User: The target is a bacterial adenosylmethionine decarboxylase: MREKCRVETRRRQVVVRHLAAKLMGCPPTLLNDPDAVSSVLDRVTEVVQMTFLERVSHRFSPQGVSVVYLLAESHIAVHTWPECGMVDIEIVTCNPESDVMAGLQEAMRLFSASECDHRVWVFTHDY
The starting minibinder is: GPMEELREFKRELMREIRSERDPSAKERRAQIILQLIAIGRFFLQLEGAGVKSPRDRAEFVAFHHKLAAAFLRQARRLLAALEREGS

The two are predicted to dock like this:
Amino acid sequence: MREKCRVETRRRQVVVRHLAAKLMGCPPTLLNDPDAVSSVLDRVTEVVQMTFLERVSHRFSPQGVSVVYLLAESHIAVHTWPECGMVDIEIVTCNPESDVMAGLQEAMRLFSASECDHRVWVFTHDY
Amino acid sequence: GPMEELREFKRELMREIRSERDPSAKERRAQIILQLIAIGRFFLQLEGAGVKSPRDRAEFVAFHHKLAAAFLRQARRLLAALEREGS
Repeated sequence: MREKCRVETRRRQVVVRHLAAKLMGCPPTLLNDPDAVSSVLDRVTEVVQMTFLERVSHRFSPQGVSVVYLLAESHIAVHTWPECGMVDIEIVTCNPESDVMAGLQEAMRLFSASECDHRVWVFTHDY
Repeated sequence: GPMEELREFKRELMREIRSERDPSAKERRAQIILQLIAIGRFFLQLEGAGVKSPRDRAEFVAFHHKLAAAFLRQARRLLAALEREGS
């Protein structure tokens, strides 16, 4: 038996954009308050046009906060180091309408960061 | 534990994605995969941010368990929604 041709299945792609940033020079006022950090993430979620589903948060001893927002389009995560005036933030989205740089700028404004270091990656998953 | 359950769920879901032929069901499963990939990248990102020896080791482990449980809940909700659409 001879195969004359192969039937090709349509490939689907999910394109995922990751922003990771380290915010520096942040006044410590907000950084040890999980509710204050969550309020920043509420605004960032709105700016990046993602849909809130659930949050997980914790305040570490003696200080430092982690908040993760689980969103329909993926997630936003923040870790703070009040002792260093530093915030790590990750914005991950599969929504092409999400402007992750706008989200970063809003986070910088609300945390009063004076400086940041950031990277953006784009990943494609075939399925 | 919760982390092992999460790894096994991820493997199962990847197998289902590879065999799925309905484009909309495949896309919904891909959203679950994004959440699972986010857990893995989140842990790598946390280590890469210079947390070399967490001073709050027990709290750190508890936070990871809490986060893994939340991701499992979301993944199960998405799977249940797919099952309703397929029936």
Where do they meet?

Expert: The binder's second and third helices lie across the target's strands and adjoining loops. The site includes hydrophobic V56, V68 and L70, acidic E54, the F60 and S61 loop, H79 and W81, and a patch around V14 and Y127. All structures and effects here are computed, not measured. Each variant makes its swaps in the incumbent, the best binder so far, and is compared with it.

User: Would D56R be predicted to bind less well than the starting design?

Expert: Yes, less well, so it is dropped. Binder D56, in the third helix, only grazes target F60 and S61, yet the arginine variant has no reliable placement. A long, positive side chain may fit poorly beside this loop.

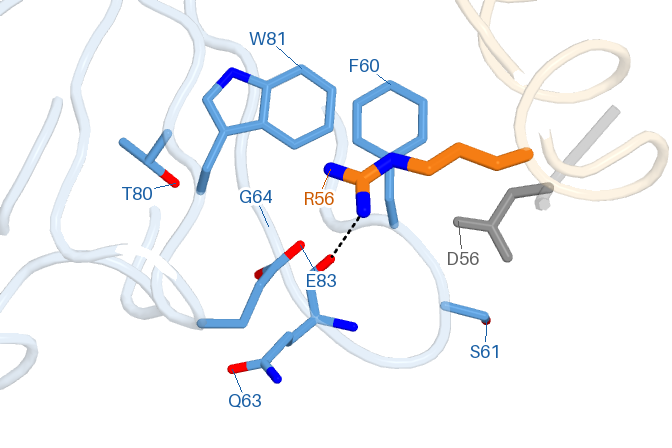
D56R near target F60, S61 and E83, with the old side chain gray, the new one orange and target residues blue. Only one of the repeated predictions is pictured each time, with dashes for its possible hydrogen bonds; the text counts only contacts that most of the models share.

User: With R55H/R73L, would the binder be expected to hold on more firmly?

Expert: No, less firmly. In the third helix, R55 forms a salt bridge with target E83 and hydrogen bonds to the Q63 backbone, while R73 pairs with target E54. The variant's pose is uncertain. Losing those charge pairs is a plausible cause, though either swap could be responsible.

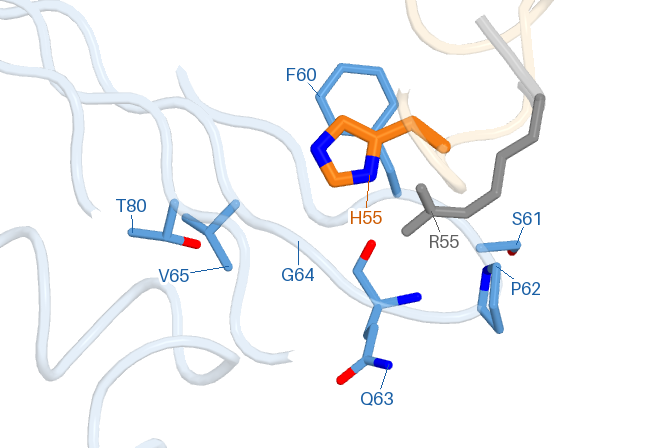
R55H, laid onto the earlier pose, near target S61, P62 and Q63.

User: Can R41E/K52P be regarded as beneficial for predicted engagement?

Expert: No, it is inconsequential, and is not kept. Position 41, in the second helix, gives up its contact with target F123, while the proline in the following loop gains contact with target W81 and M86. These may offset each other, or both may matter little.

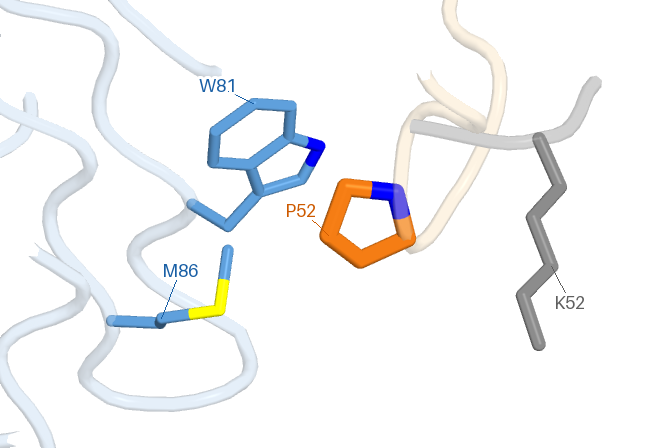
K52P beside target W81 and M86, with the old binder laid onto the new pose.

User: Is the effect of F63G/R77Y on predicted affinity positive, negative or null?

Expert: Negative, and no dependable pose emerges. Binder F63 spreads its ring from the third helix over target V56, S57, H58, F60 and S66, and glycine would leave that space empty. R77 also gives up the charge that pairs with target E54, so the blame cannot be assigned.

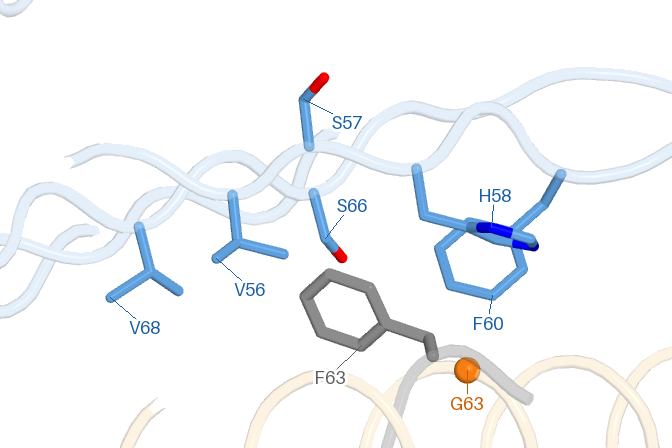
F63G beside target V56, H58, F60 and S66.

User: Would L46R/R55N be expected to bind less well than the incumbent?

Expert: Yes, less well, with no clear placement. Binder L46, in the second helix, rests against target H79, where arginine could bury a charge. Asparagine at 55 is neutral and probably too short to replace arginine's link to target E83. Either could hurt.

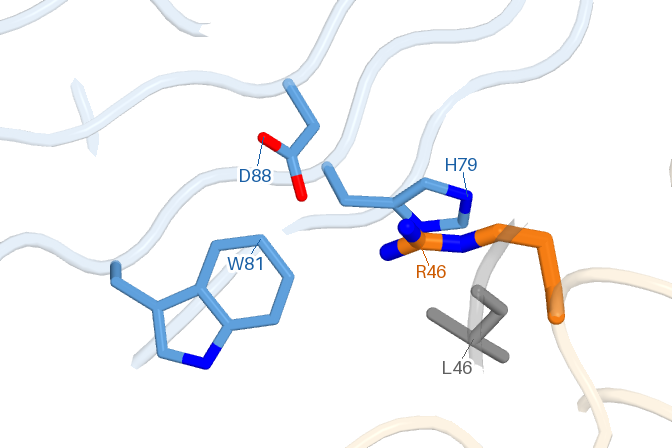
L46R, laid onto the earlier pose, near target H79, W81 and D88.

User: With Q74V, would the modelled grip be firmer?

Expert: Yes, firmer, and this becomes the incumbent. Glutamine in the third helix touches target L53 and L70 and hydrogen bonds to E54. Valine keeps the leucine contacts and loses the bond, suggesting that this spot prefers a compact hydrophobic group. The gain comes even though the salt bridges from binder E27 to target R12 and binder R55 to target E83 disappear.

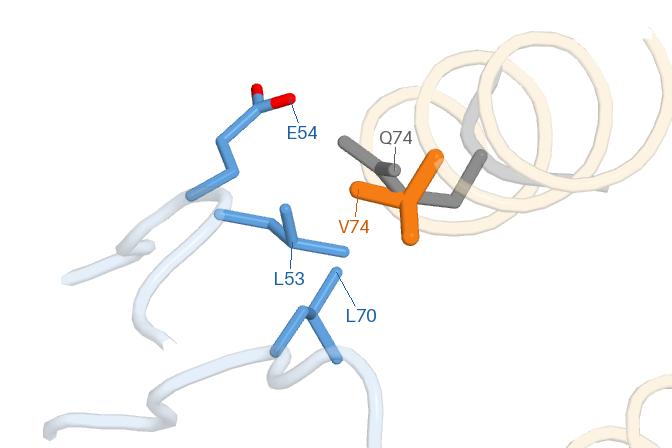
Q74V beside target L53, E54 and L70.

User: Does F63P/K66R count as beneficial in the predictions?

Expert: No, it is strongly detrimental, and the pose becomes unreliable. Proline removes the ring covering target V56, H58 and F60 and may kink the third helix. Binder K66 touches target V56 and bonds to the S57 backbone, which arginine could plausibly also do, so proline is the likelier culprit.

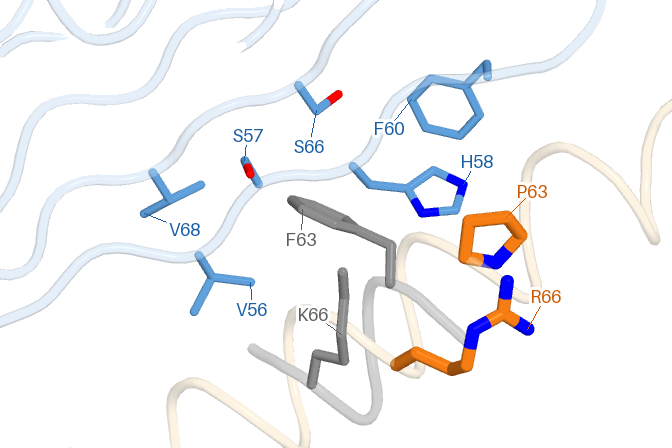
F63P/K66R near target V56, S57, H58 and F60.

User: What is the predicted effect of I37L/K66R on affinity?

Expert: Null, so the incumbent stays. Binder R66 keeps lysine's contacts with target V56 and S57 and adds a hydrogen bond to H58, while position 37 in the second helix loses touch with target H125. Arginine is tolerated here, which supports suspecting proline in the previous variant.

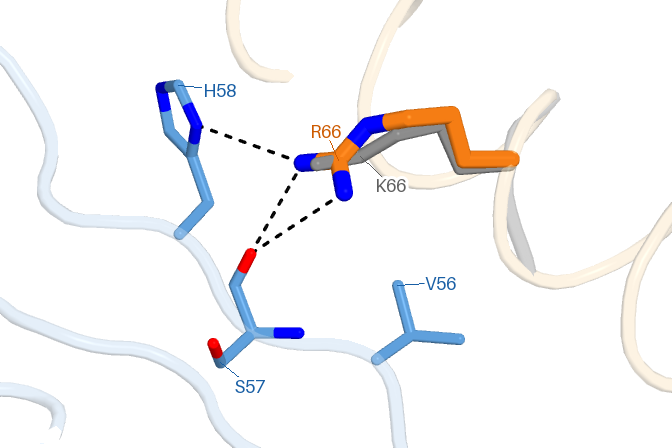
K66R beside target V56, S57 and H58.

User: Would A30E be predicted to bind less well?

Expert: Yes, far less well. Binder A30, in the second helix, sits against the ring of target Y127, and the glutamate variant finds no convincing pose. A carboxylate probably fares badly against this largely nonpolar patch, with acidic target D126 nearby.

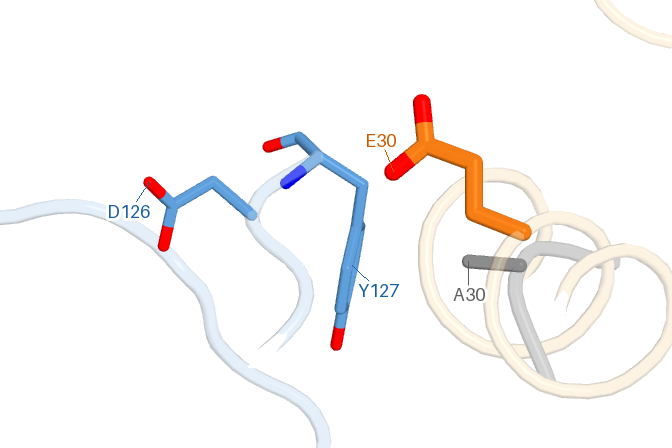
A30E, laid onto the earlier pose, near target D126 and Y127.

User: Would A38L/F63E be expected to tighten the hold?

Expert: No, it loosens it greatly, leaving the placement unresolved. Binder A38, in the second helix, only brushes target S74, H75 and V92, and leucine adds bulk there. Glutamate at 63 puts a charge where a ring covered target V56 and F60. That looks costly, but the pair does not isolate it.

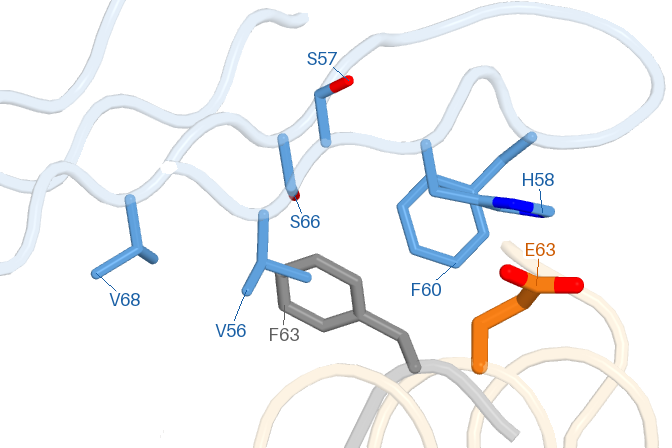
F63E, laid onto the earlier pose, near target V56, H58 and F60.

User: Can E59D/F63M be called beneficial for modelled binding?

Expert: No, it is inconsequential, and is not kept. Binder D59, in the third helix, retains glutamate's bond to the target S61 backbone and adds one to H58. M63 still covers target V56, H58, F60 and S66, losing S57. A sizeable nonpolar side chain seems to serve at 63, even without a ring.

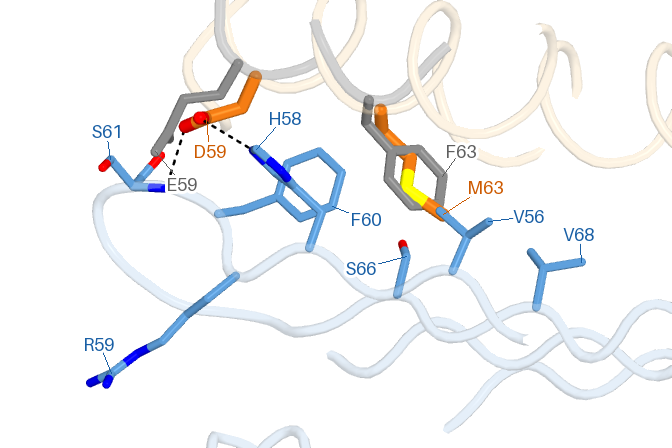
F63M/E59D beside target V56, H58, F60 and S61.

User: Is R55E/R77E positive, negative or null for predicted affinity?

Expert: Strongly negative, with no trustworthy pose. In the incumbent, R55 lies against target F60 and W81 and bonds to the T80 backbone, while R77 just reaches target L53. Reversing both charges may bring repulsion from target E83 and E54, their partners in the starting design.

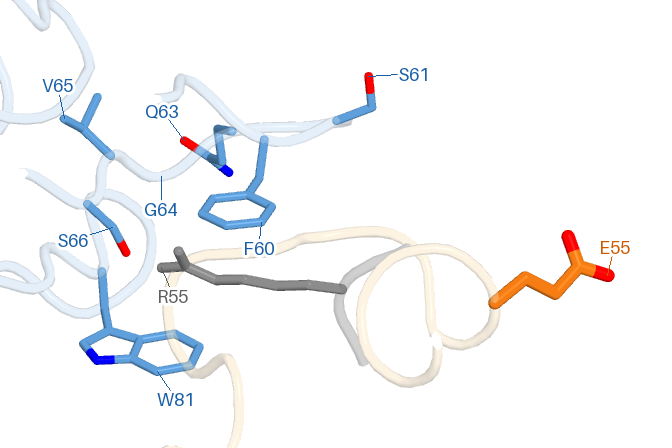
R55E, laid onto the earlier pose, near target F60, S61 and W81.

User: Would L82G be expected to bind less well than the incumbent?

Expert: No, far better, and it takes over as the incumbent. Neither residue, near the end of the third helix, makes steady contact with the target. Elsewhere, binder F42 trades target V68 for V78 and E90, and binder A49 reaches target W81. The helices may settle differently, but the contacts do not explain so large a gain.

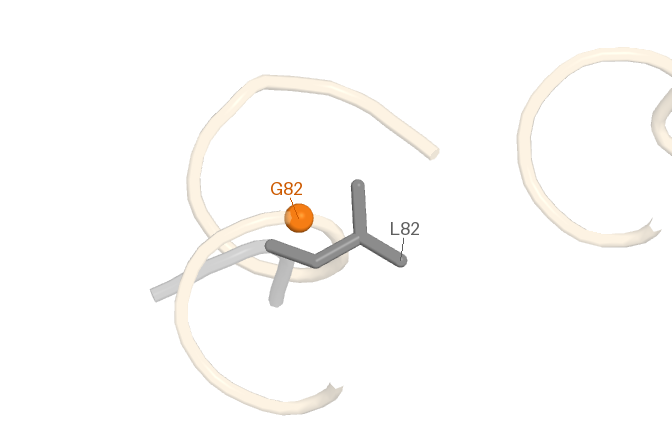
L82G, with no target residue close enough to be drawn.

User: With A30L/K66R, would the predicted hold be firmer?

Expert: Yes, firmer, and both swaps are carried forward. Binder A30 touches only target V14 in the incumbent, whereas leucine spans V14, H125 and Y127. R66 repeats lysine's contacts with target V56 and S57. Leucine is the likelier contributor, though it is not tested alone. Together with A30E, this suggests the patch accepts nonpolar bulk but not negative charge.

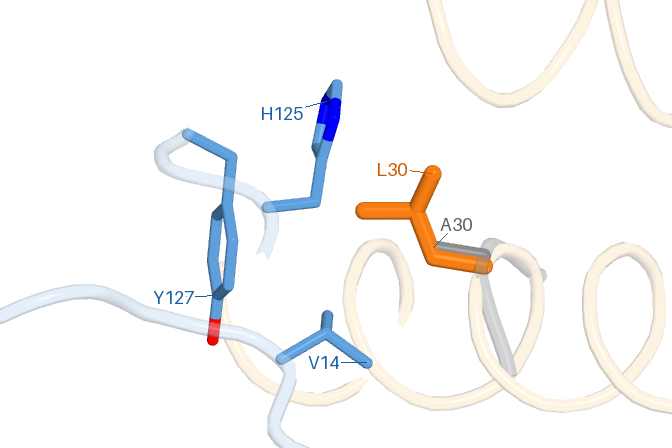
A30L beside target V14, H125 and Y127.

User: Can G50Q/D56Q be regarded as beneficial for computed engagement?

Expert: Yes, it is beneficial, and becomes the incumbent. Binder G50, in the second helix, has no lasting contact. Glutamine there reaches target F60, H79 and W81 and hydrogen bonds to H79 and the Q63 backbone. Position 56 bonds to the target S61 backbone before and after, so neutral glutamine seems to fit where arginine does not. Filling the gap at 50 may be the main gain, but the swaps come together.

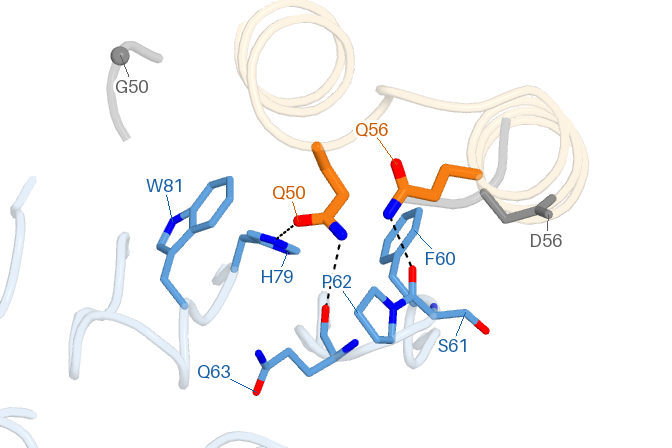
G50Q/D56Q near target F60, S61, H79 and W81, with the old binder laid onto the new pose.

User: What effect does R41Y have on predicted affinity?

Expert: Null, so it is not kept. Binder R41 now only skims target H18, E90 and W121, and tyrosine skims E90 alone. As with the variant containing R41E, little changes, suggesting that this position is peripheral.

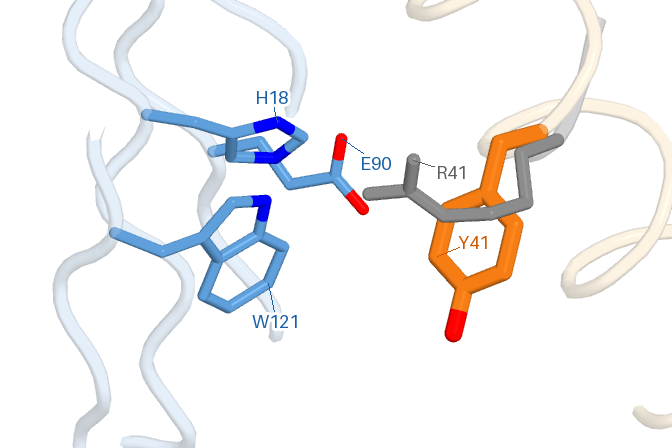
R41Y near target H18, E90 and W121.

User: Would I39G/L67V be modelled as binding less well?

Expert: Yes, far less well. Binder I39, in the second helix, leans on target H75, which glycine hardly reaches. L67, in the third, covers target V56, V68 and L70, and the shorter valine loses L70. Both swaps thin the hydrophobic packing and may weaken their helices, but their shares are unknown.

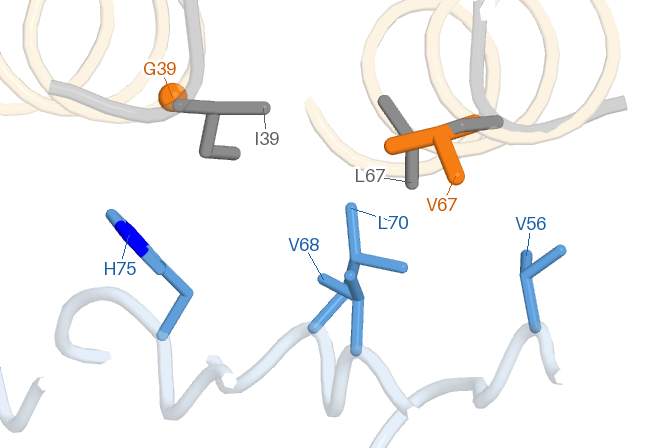
L67V/I39G beside target V56, V68, L70 and H75.

User: With E27Y/A38L, would the binder be expected to hold more firmly?

Expert: No, about as firmly, and the incumbent stays. In the second helix, Y27 keeps glutamate's contacts with target V14 and Y127 but loses the hydrogen bond to Y127. L38 settles against target V92 and F123, where alanine made only glancing contacts. Leucine can therefore fit, at least in this background, which points toward F63E as the problem in their earlier pairing.

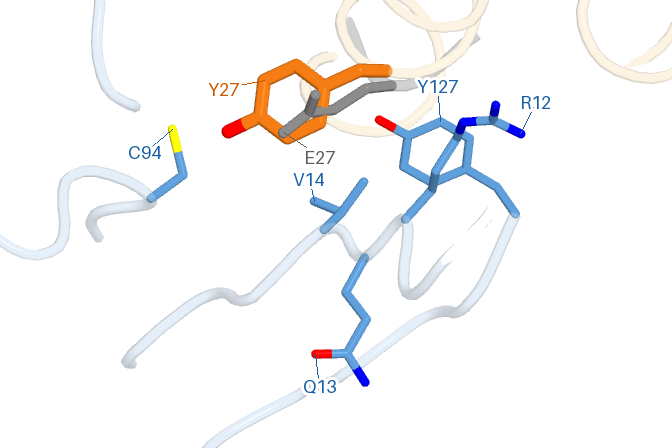
E27Y near target R12, V14 and Y127.

User: Which design is best overall?

Expert: The one carrying A30L/G50Q/D56Q/K66R/Q74V/L82G, which is predicted to bind far better than the start and has a confidently modelled interface.
Its sequence is: GPMEELREFKRELMREIRSERDPSAKERRLQIILQLIAIGRFFLQLEGAQVKSPRQRAEFVAFHHRLAAAFLRVARRLLAAGEREGS

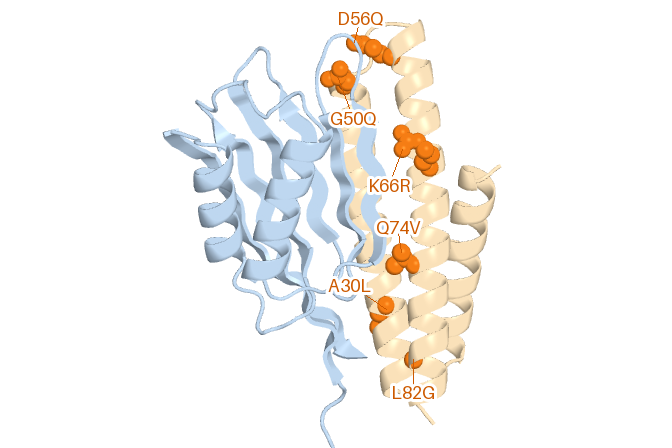
The final complex, with the target pale blue, the binder pale orange and the side chains that differ from the start as orange spheres.

User: What does this target want from a binder?

Expert: The predictions favor broad hydrophobic coverage with polar contacts along its edges. On the third helix, that means phenylalanine or methionine at 63 over target V56 and H58, leucine at 67 reaching target V68 and L70, and valine at 74 against target L53 and L70. On the second, it means leucine at 30 by target V14 and Y127, isoleucine at 39 on target H75, and F42 and L46 around target H79.

The favored polar contacts come from binder Q50 near target H79 and W81, binder R55, Q56 and an acidic residue at 59 along the target's S61 loop, lysine or arginine at 66 by the target S57 backbone, and binder R73 opposite target E54. Glycine at 82 is favored for unclear reasons, while position 41 appears permissive.

The predictions argue against glutamate at 30 and arginine at 56. On the weaker evidence of paired swaps, they also discourage replacing R55, putting glycine, proline or glutamate at 63, adding charge at 46, and shrinking the side chains at 39 and 67.